# Fitting a minibinder to a phage XkdN-like protein

The surface this binder covers is mostly helical, with exposed hydrophobic side chains, a loop running between helices, and a few acidic residues. It belongs to a phage XkdN-like protein from Lachnospiraceae, and the binder is a 71-residue miniprotein that lays two helices against it.

Target sequence: MNLAEKLMKLDRDKLKEIPTGEIEIKRLSEMIGEPFIVKCKALPGARYTEITAGIIGQDGEADFSKVYYVNTLLVTEGVVEPDLGDKTVQKHFSCASPKELAEMLFYGGDMQKVADLITVLSGYGDESEKKIKN

Starting binder: MTANERELAEIRAQLRPVTAEINGLKAIAERDGGLTPAEDEAFFAAFSLFMKLVKEAVRVQALVDEERARQ

Predicted structure:
Amino acid sequence: MNLAEKLMKLDRDKLKEIPTGEIEIKRLSEMIGEPFIVKCKALPGARYTEITAGIIGQDGEADFSKVYYVNTLLVTEGVVEPDLGDKTVQKHFSCASPKELAEMLFYGGDMQKVADLITVLSGYGDESEKKIKN
Amino acid sequence: MTANERELAEIRAQLRPVTAEINGLKAIAERDGGLTPAEDEAFFAAFSLFMKLVKEAVRVQALVDEERARQ
Repeated sequence: MNLAEKLMKLDRDKLKEIPTGEIEIKRLSEMIGEPFIVKCKALPGARYTEITAGIIGQDGEADFSKVYYVNTLLVTEGVVEPDLGDKTVQKHFSCASPKELAEMLFYGGDMQKVADLITVLSGYGDESEKKIKN
Repeated sequence: MTANERELAEIRAQLRPVTAEINGLKAIAERDGGLTPAEDEAFFAAFSLFMKLVKEAVRVQALVDEERARQ
């Protein structure tokens, strides 16, 4: 069966499905006494590279001080659950934005872990067999 | 220079040609209104390598920062 014939076996709705994955945030799980599972989705490749190219300065040098900010953008766009845009949750934690809520929930290295999952889901991770396991 | 500082310098040296290639391909895309299929493949590969190296650099930078904080 050639590639075109294999492609025609897909329906339109399956082709629109976005890769998703989950990661447990153990710090939060311990706090609430049950598993705290963050669900993430892939970003379109053009959007992913647009966000992450912010690390490259105008001089062509990588600016590592931008990495945390870039990760917060990936997380705010790629996290499906919890809903970081939920105004009630934001207000409960005295946050004014999805970014501030993400910073509150994903303390320390947790932000990087969530962003790493989104990177792998988006097709830019070389360690596909390690994604989802965390 | 500590071992972690040397490792960070090596990662930065590896990043320079990768970011240069990414920027070069972006300039081609602007000039030509897009990339050829071969150039798209090169851009994907360069950006994947870029993200891998940045991830490693951030990890090593944190070790360097910790060393410097201890004096």

All the structures and binding outcomes here come from computation, and none has been measured. Each design makes one change to the best design so far and is compared with it.

## 1. F44->Y

With F44->Y, on the binder's second helix, predicted binding is about the same. The phenylalanine rests against target Y124. Tyrosine keeps that contact and also reaches target G123, hydrogen bonding to its backbone, but the salt bridge from binder K52 to target D126 disappears. The gain and loss may cancel, and F44 stays.

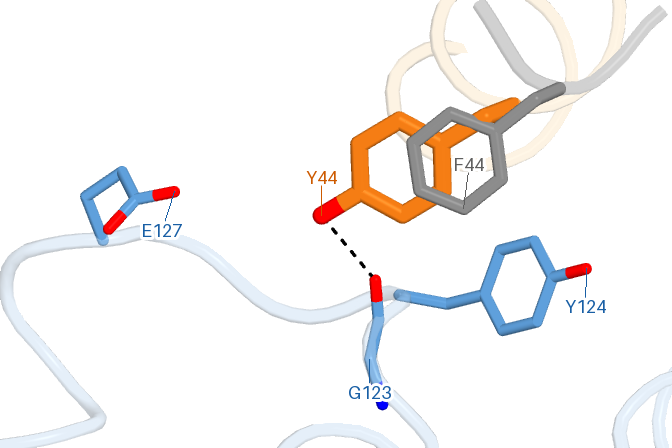
F44->Y near target G123, Y124 and E127, with the old side chain in gray, the new one in orange and target residues in blue. Here and below, any dashes link polar atoms that lie close in one sampled model; the text counts only contacts that most of the models share.

## 2. I22->F

I22->F, on the first helix, gives lower predicted affinity. The isoleucine meets target I56 in a simple hydrophobic pairing. A rigid ring may be too bulky for that spot, but the phenylalanine cannot be placed reliably, so the explanation is tentative. The change is dropped.

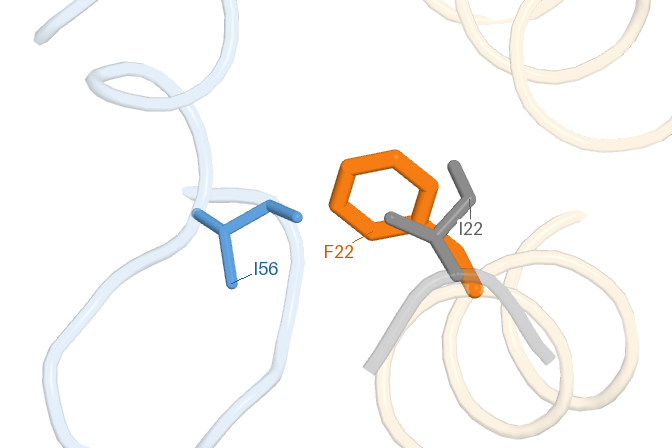
I22->F beside target I56.

## 3. F50->L

The calculation favors F50->L, in the second helix. Phenylalanine touches target I55 and I56, while leucine touches only I56. Around it, binder M51 picks up target I55, binder L15 reaches target A62, and binder S48 hydrogen bonds to the backbone of target Y124, although binder K52 loses its salt bridge to target D126. The smaller side chain may let its neighbors settle closer. This becomes the best design so far.

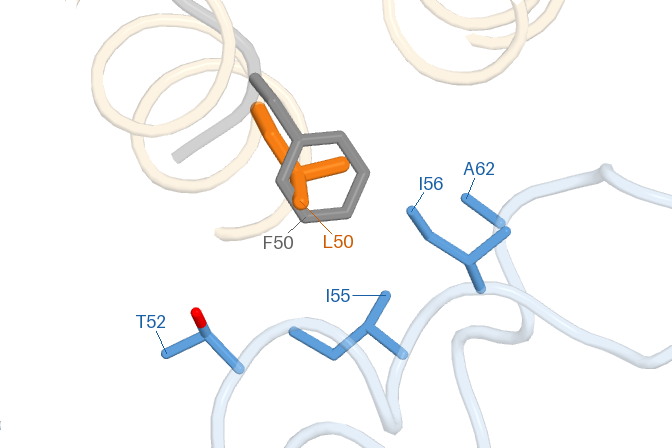
F50->L with target T52, I55, I56 and A62.

## 4. R16->V

Predicted binding is weaker after R16->V. In the best design so far, this first-helix arginine forms a salt bridge with E61 in the target's loop. Valine is short and uncharged and finds no lasting partner, so the missing charge pair is the likely cost. R16 is retained.

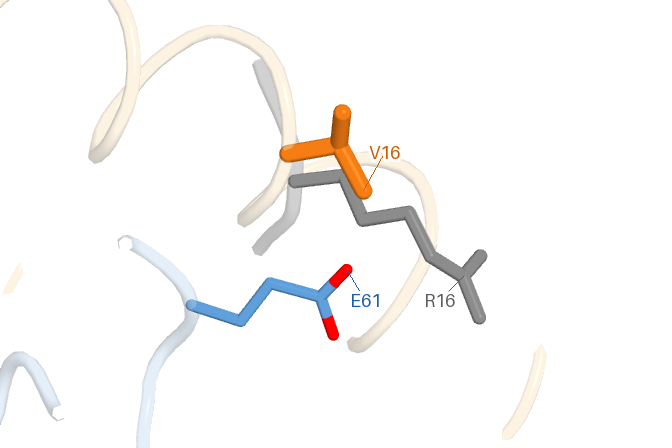
R16->V and target E61.

## 5. T19->A

T19->A makes predicted affinity far lower. From the first helix, threonine fits against target I56 and A62 and hydrogen bonds to the backbone of target G60. Alanine has less bulk and no hydroxyl, and its modelled position is uncertain. This change alone cannot tell us which loss matters more, and it is set aside.

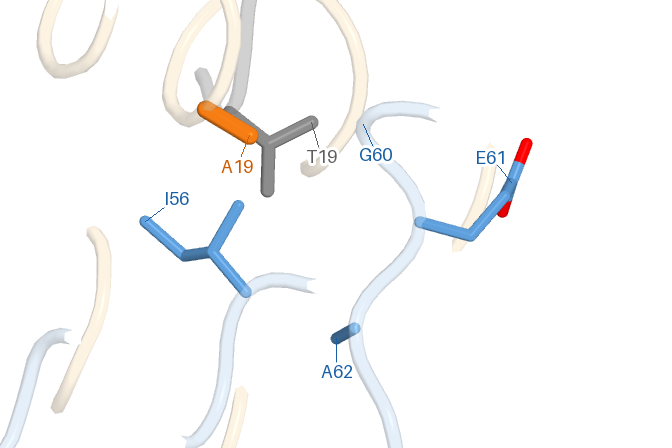
T19->A alongside target I56, G60, E61 and A62.

## 6. A57->G

The design with A57->G is predicted to bind far more tightly. Alanine, on the second helix, presses against target F64, whereas glycine only grazes it. Binder V54 and V58 now both contact that ring.

Glycine usually destabilizes a helix, but here removing a methyl group seems to make room for the target's ring to sit against the two valines. G57 joins L50 in the best design so far.

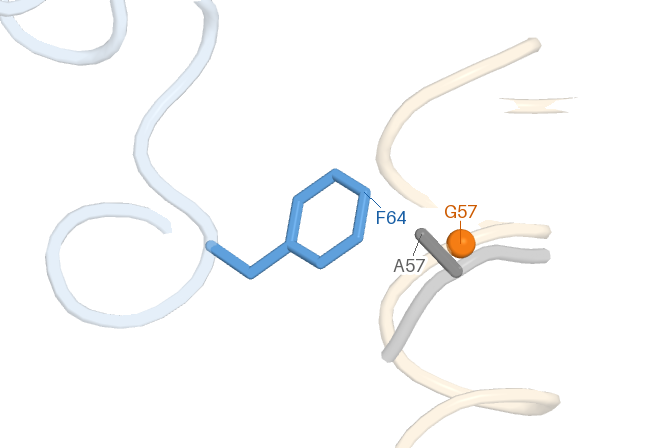
A57->G next to target F64.

## 7. L50->K

L50->K is strongly disfavored by the calculation. Leucine makes a hydrophobic contact with target I56, while the lysine has no dependable placement. A plausible reason is the cost of burying a charge against a nonpolar surface. L50 stays.

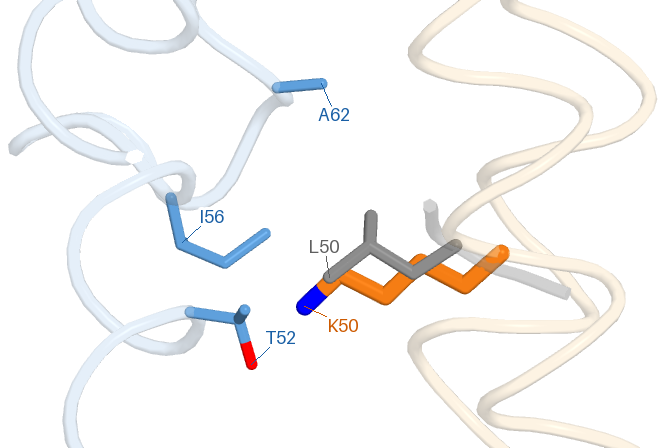
L50->K with target T52, I56 and A62.

## 8. V58->L

V58->L, on the second helix, weakens predicted binding. Both side chains touch target F64 and V67, but with leucine present, binder V54 loses its contact with F64. The longer side chain may push the ring away from that neighbor. Binder R16 gains some packing against target E61, evidently too little to compensate, and valine is kept.

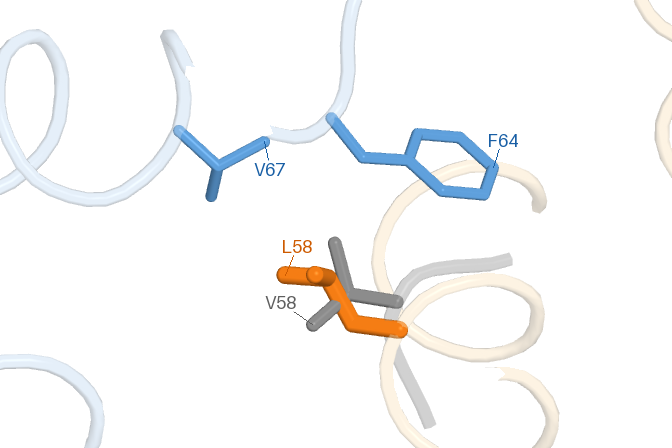
V58->L facing target F64 and V67.

## 9. F47->H

Predicted affinity is higher with F47->H. The phenylalanine, on the second helix, lies across target T49, T52, A53 and Y124. Histidine still packs against T49 and A53 and forms a hydrogen bond to T52, so a polar ring may suit this threonine-lined patch better.

Other contacts shift too, and may contribute. Binder N23 gains a hydrogen bond to the backbone of target G60, and binder F44 trades target Y124 for G45 and Y48. Binder S48 and V54 lose their packing against target Y124 and I55, respectively. H47 is carried forward.

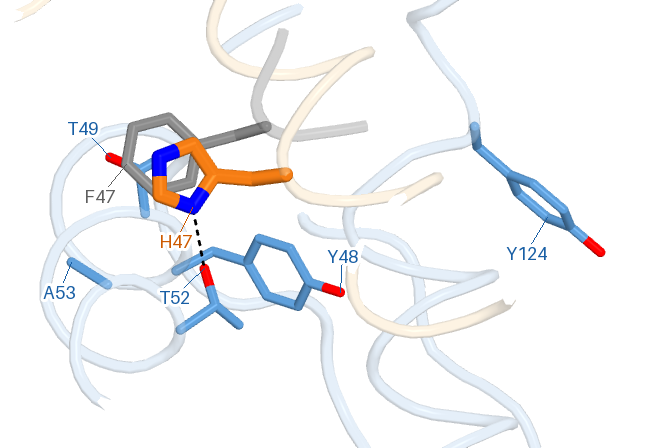
F47->H among target Y48, T49, T52, A53 and Y124.

## 10. L50->F

L50->F restores the starting residue, and the design is predicted to bind more weakly. Either side chain now contacts target I55 and I56, so the difference seems to lie in the surroundings. Binder L15, N23 and F44 lose their respective contacts with target A62, G60 and G45. In exchange, binder F44 and H47 reach target Y124, and binder R16 pairs with target E61. As in design 3, the ring appears to seat the binder less well, so leucine remains.

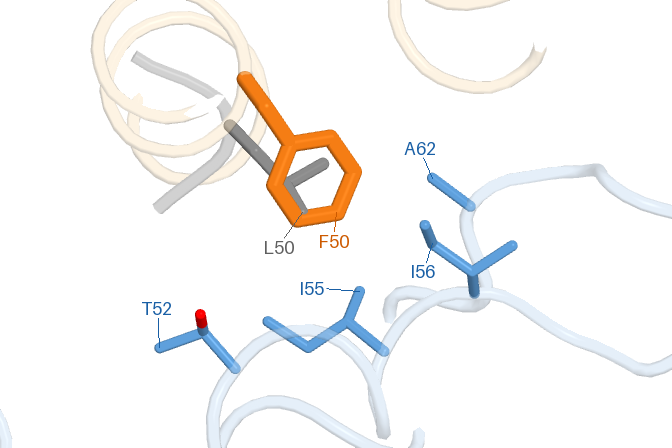
L50->F near target T52, I55, I56 and A62.

## 11. F44->R

F44->R leaves predicted affinity essentially unchanged. Phenylalanine now sits against target G45, Y48, S122 and G123, while arginine instead packs against and hydrogen bonds to target Y124. Elsewhere, the gains include binder R16's salt bridge to target E61, and the losses include binder N23's hydrogen bond to target G60. It looks like an even trade, and the change is not kept.

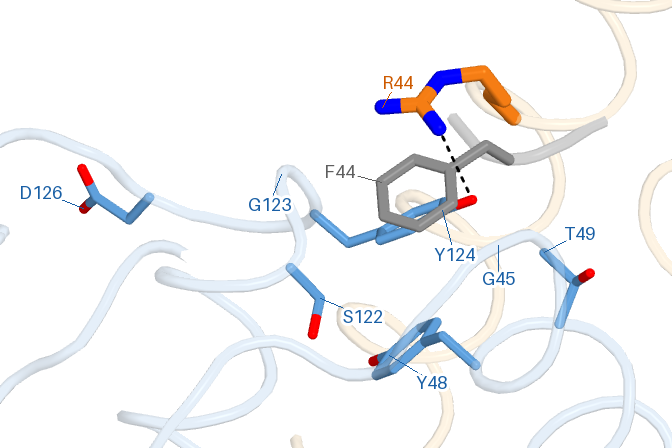
F44->R with target G45, Y48, S122, G123 and Y124.

## 12. F44->M

The calculation neither favors nor disfavors F44->M. Methionine also gives up the phenylalanine's contacts for target Y124, and binder H47 and S48 join it there. Meanwhile binder L50 loses target I55 and binder M51 loses target V70. This part of the interface seems to accept several large side chains in different arrangements. F44 stays.

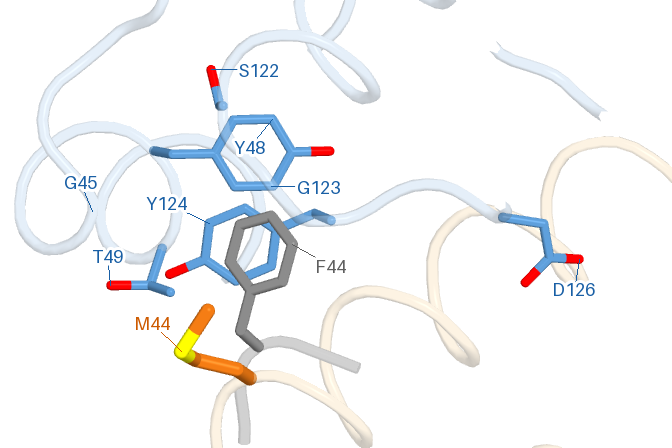
F44->M amid target G45, Y48, S122, G123 and Y124.

## 13. V58->L

V58->L, this time with binder H47 in place, again lowers predicted affinity. Leucine touches target F64 and V67 just as valine does, and nothing shifts elsewhere, so the contacts do not explain the loss. The change is discarded.

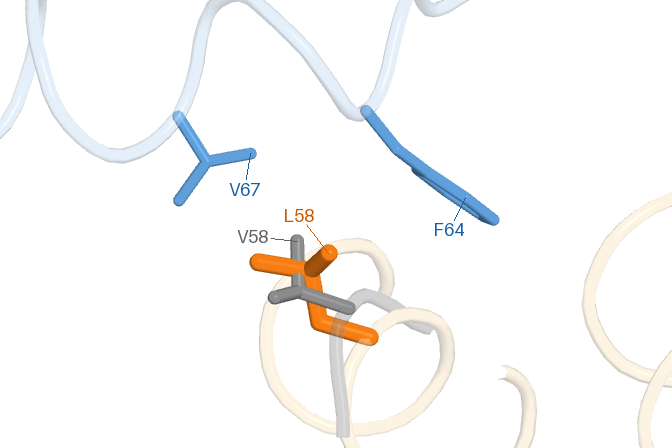
V58->L beside target F64 and V67.

## 14. L8->F

With L8->F, early in the first helix, predicted binding is weaker. Both residues contact target F64, but with the larger ring, binder R12 no longer does. Farther away, binder N23 loses its hydrogen bond, binder F44 moves from target Y48 to Y124, and binder R16 gains a salt bridge to target E61. Extra bulk beside the target's ring may shift the whole binder. L8 is retained.

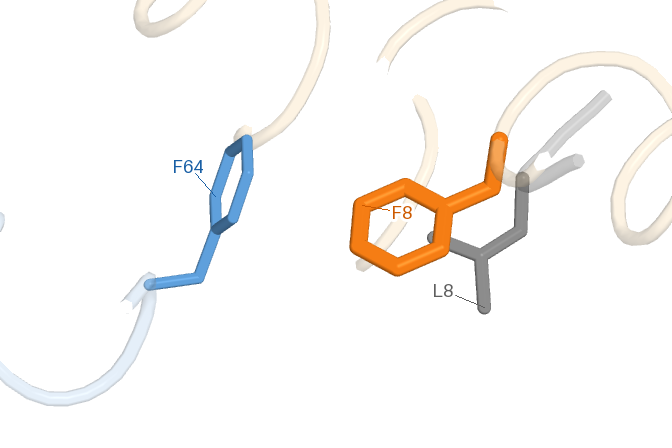
L8->F and target F64.

## 15. T19->I

T19->I has little effect on predicted binding. Isoleucine keeps the contacts with target I56 and A62 and adds E61, while the backbone of target G60 loses its hydrogen bonds from binder positions 19 and 23. Read alongside design 5, this suggests that extra packing can stand in for the hydroxyl, whereas alanine offers neither. T19 stays.

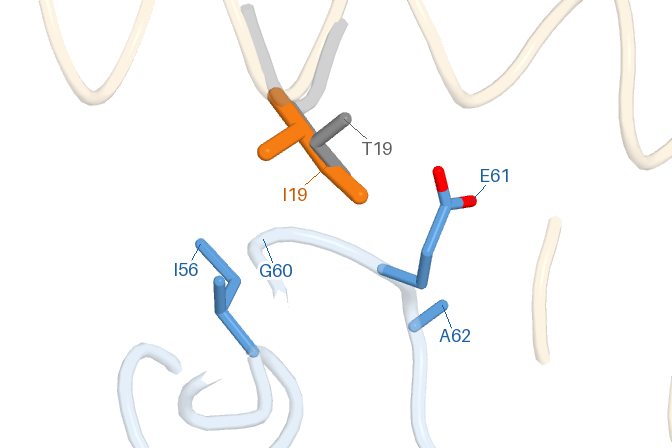
T19->I by target I56, G60, E61 and A62.

## 16. E41->D

Predicted affinity holds about level with E41->D. Neither acid makes a persistent contact with the target from this second-helix position, and the charge is unchanged, which probably explains the indifference. The binder keeps E41.

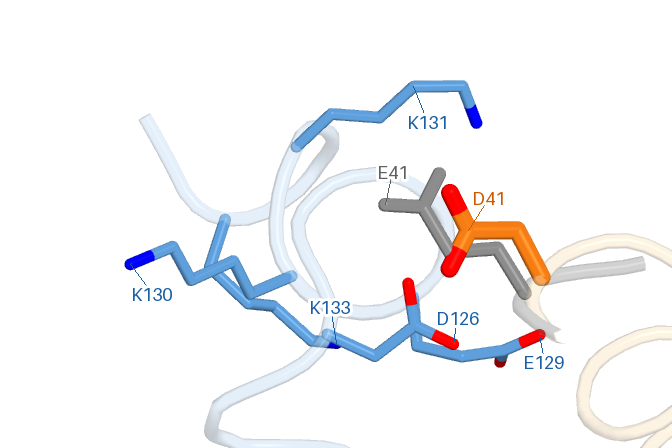
E41->D with target D126, E129, K130, K131 and K133.

## 17. S48->V

S48->V, on the second helix, makes predicted binding stronger. Serine only brushes target Y48 and T119, while valine rests against that tyrosine. With no other contacts changing, the likely benefit is a nonpolar side chain covering aromatic surface that serine hardly uses. This is now the best design so far.

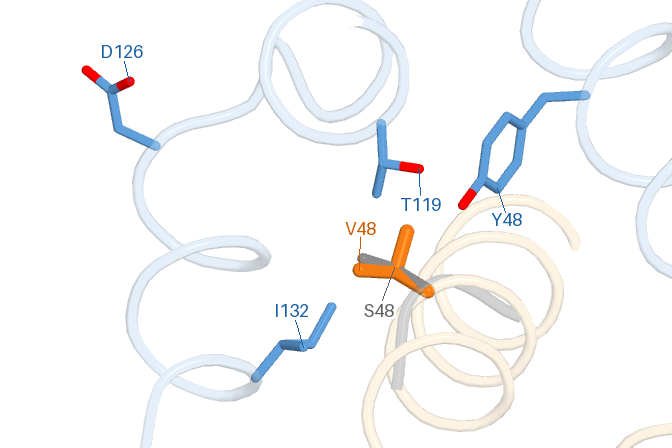
S48->V near target Y48, T119, D126 and I132.

## 18. V58->I

V58->I is disfavored by the calculation. Isoleucine keeps valine's branched shape and its contacts with target F64 and V67, adding just one carbon. The contacts show no cause, though the leucine results also point to limited room. V58 remains.

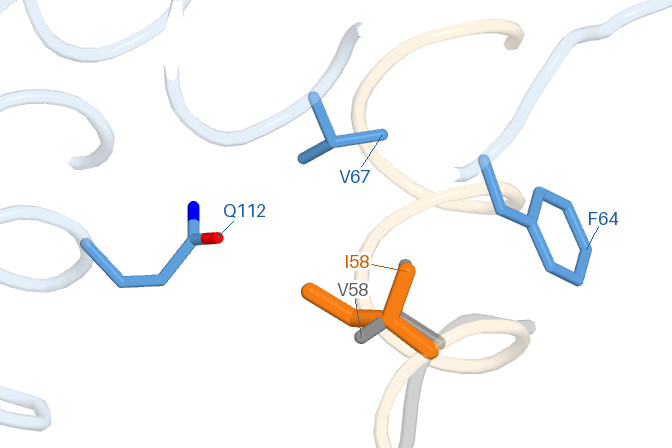
V58->I with target F64, V67 and Q112.

## 19. V58->Y

After V58->Y, the binder is predicted to bind more weakly. Tyrosine keeps valine's contact with target V67 but loses F64, and binder T19 parts from target A62. A large ring probably fits poorly where even one extra carbon is unwelcome, and the change is dropped.

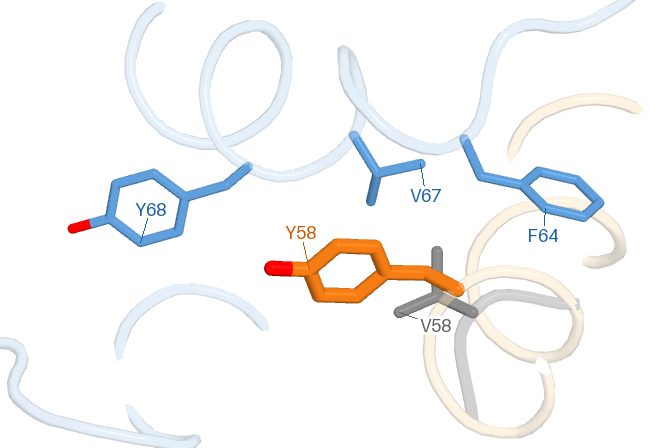
V58->Y alongside target F64, V67 and Y68.

## The best design and what this target wants

Design 17 is the best overall, carrying F47->H + S48->V + F50->L + A57->G. Its predicted binding is far stronger than that of the starting binder, and its interface is modelled with confidence.

Final binder: MTANERELAEIRAQLRPVTAEINGLKAIAERDGGLTPAEDEAFFAAHVLLMKLVKEGVRVQALVDEERARQ

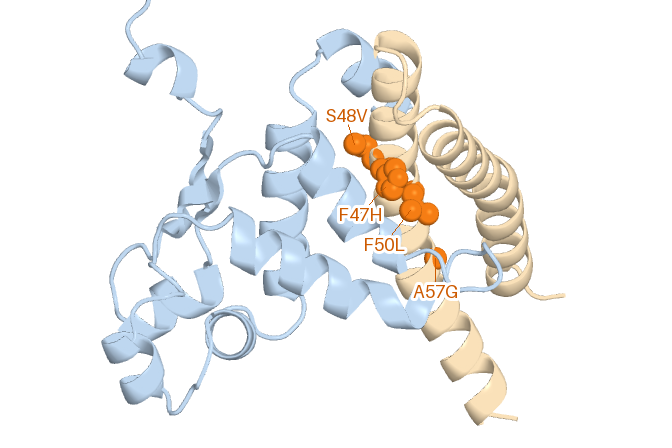
The whole final complex, with the target in pale blue, the binder in pale orange and side chains that differ from the start as orange spheres.

Around target F64, the predictions favor a hydrophobic cradle that leaves the ring room. Binder L8, L15, V54 and V58 supply the contacts, with glycine preferred to alanine at 57. Extra bulk is best avoided here: phenylalanine at 8 and leucine, isoleucine or tyrosine at 58 all lower predicted affinity.

Over target I55 and I56, covered by binder I22, L50 and M51, they favor medium-sized nonpolar side chains. Phenylalanine is disfavored at 22 and 50, and lysine at 50 strongly so. Along the adjoining loop, binder position 19 does much better with threonine or isoleucine than with alanine, and binder N23 hydrogen bonds to the target backbone. Arginine is preferred to valine at binder position 16, although its salt bridge to target E61 comes and goes.

On the target's helices, the predictions favor histidine at binder position 47, where it can hydrogen bond to target T52, and valine at 48, against the target's Y48. Binder K55 forms a salt bridge with target D116, though no design tests its value. There is more freedom at binder position 41, where either acid serves, and at 44, where phenylalanine, tyrosine, arginine and methionine give similar predicted binding.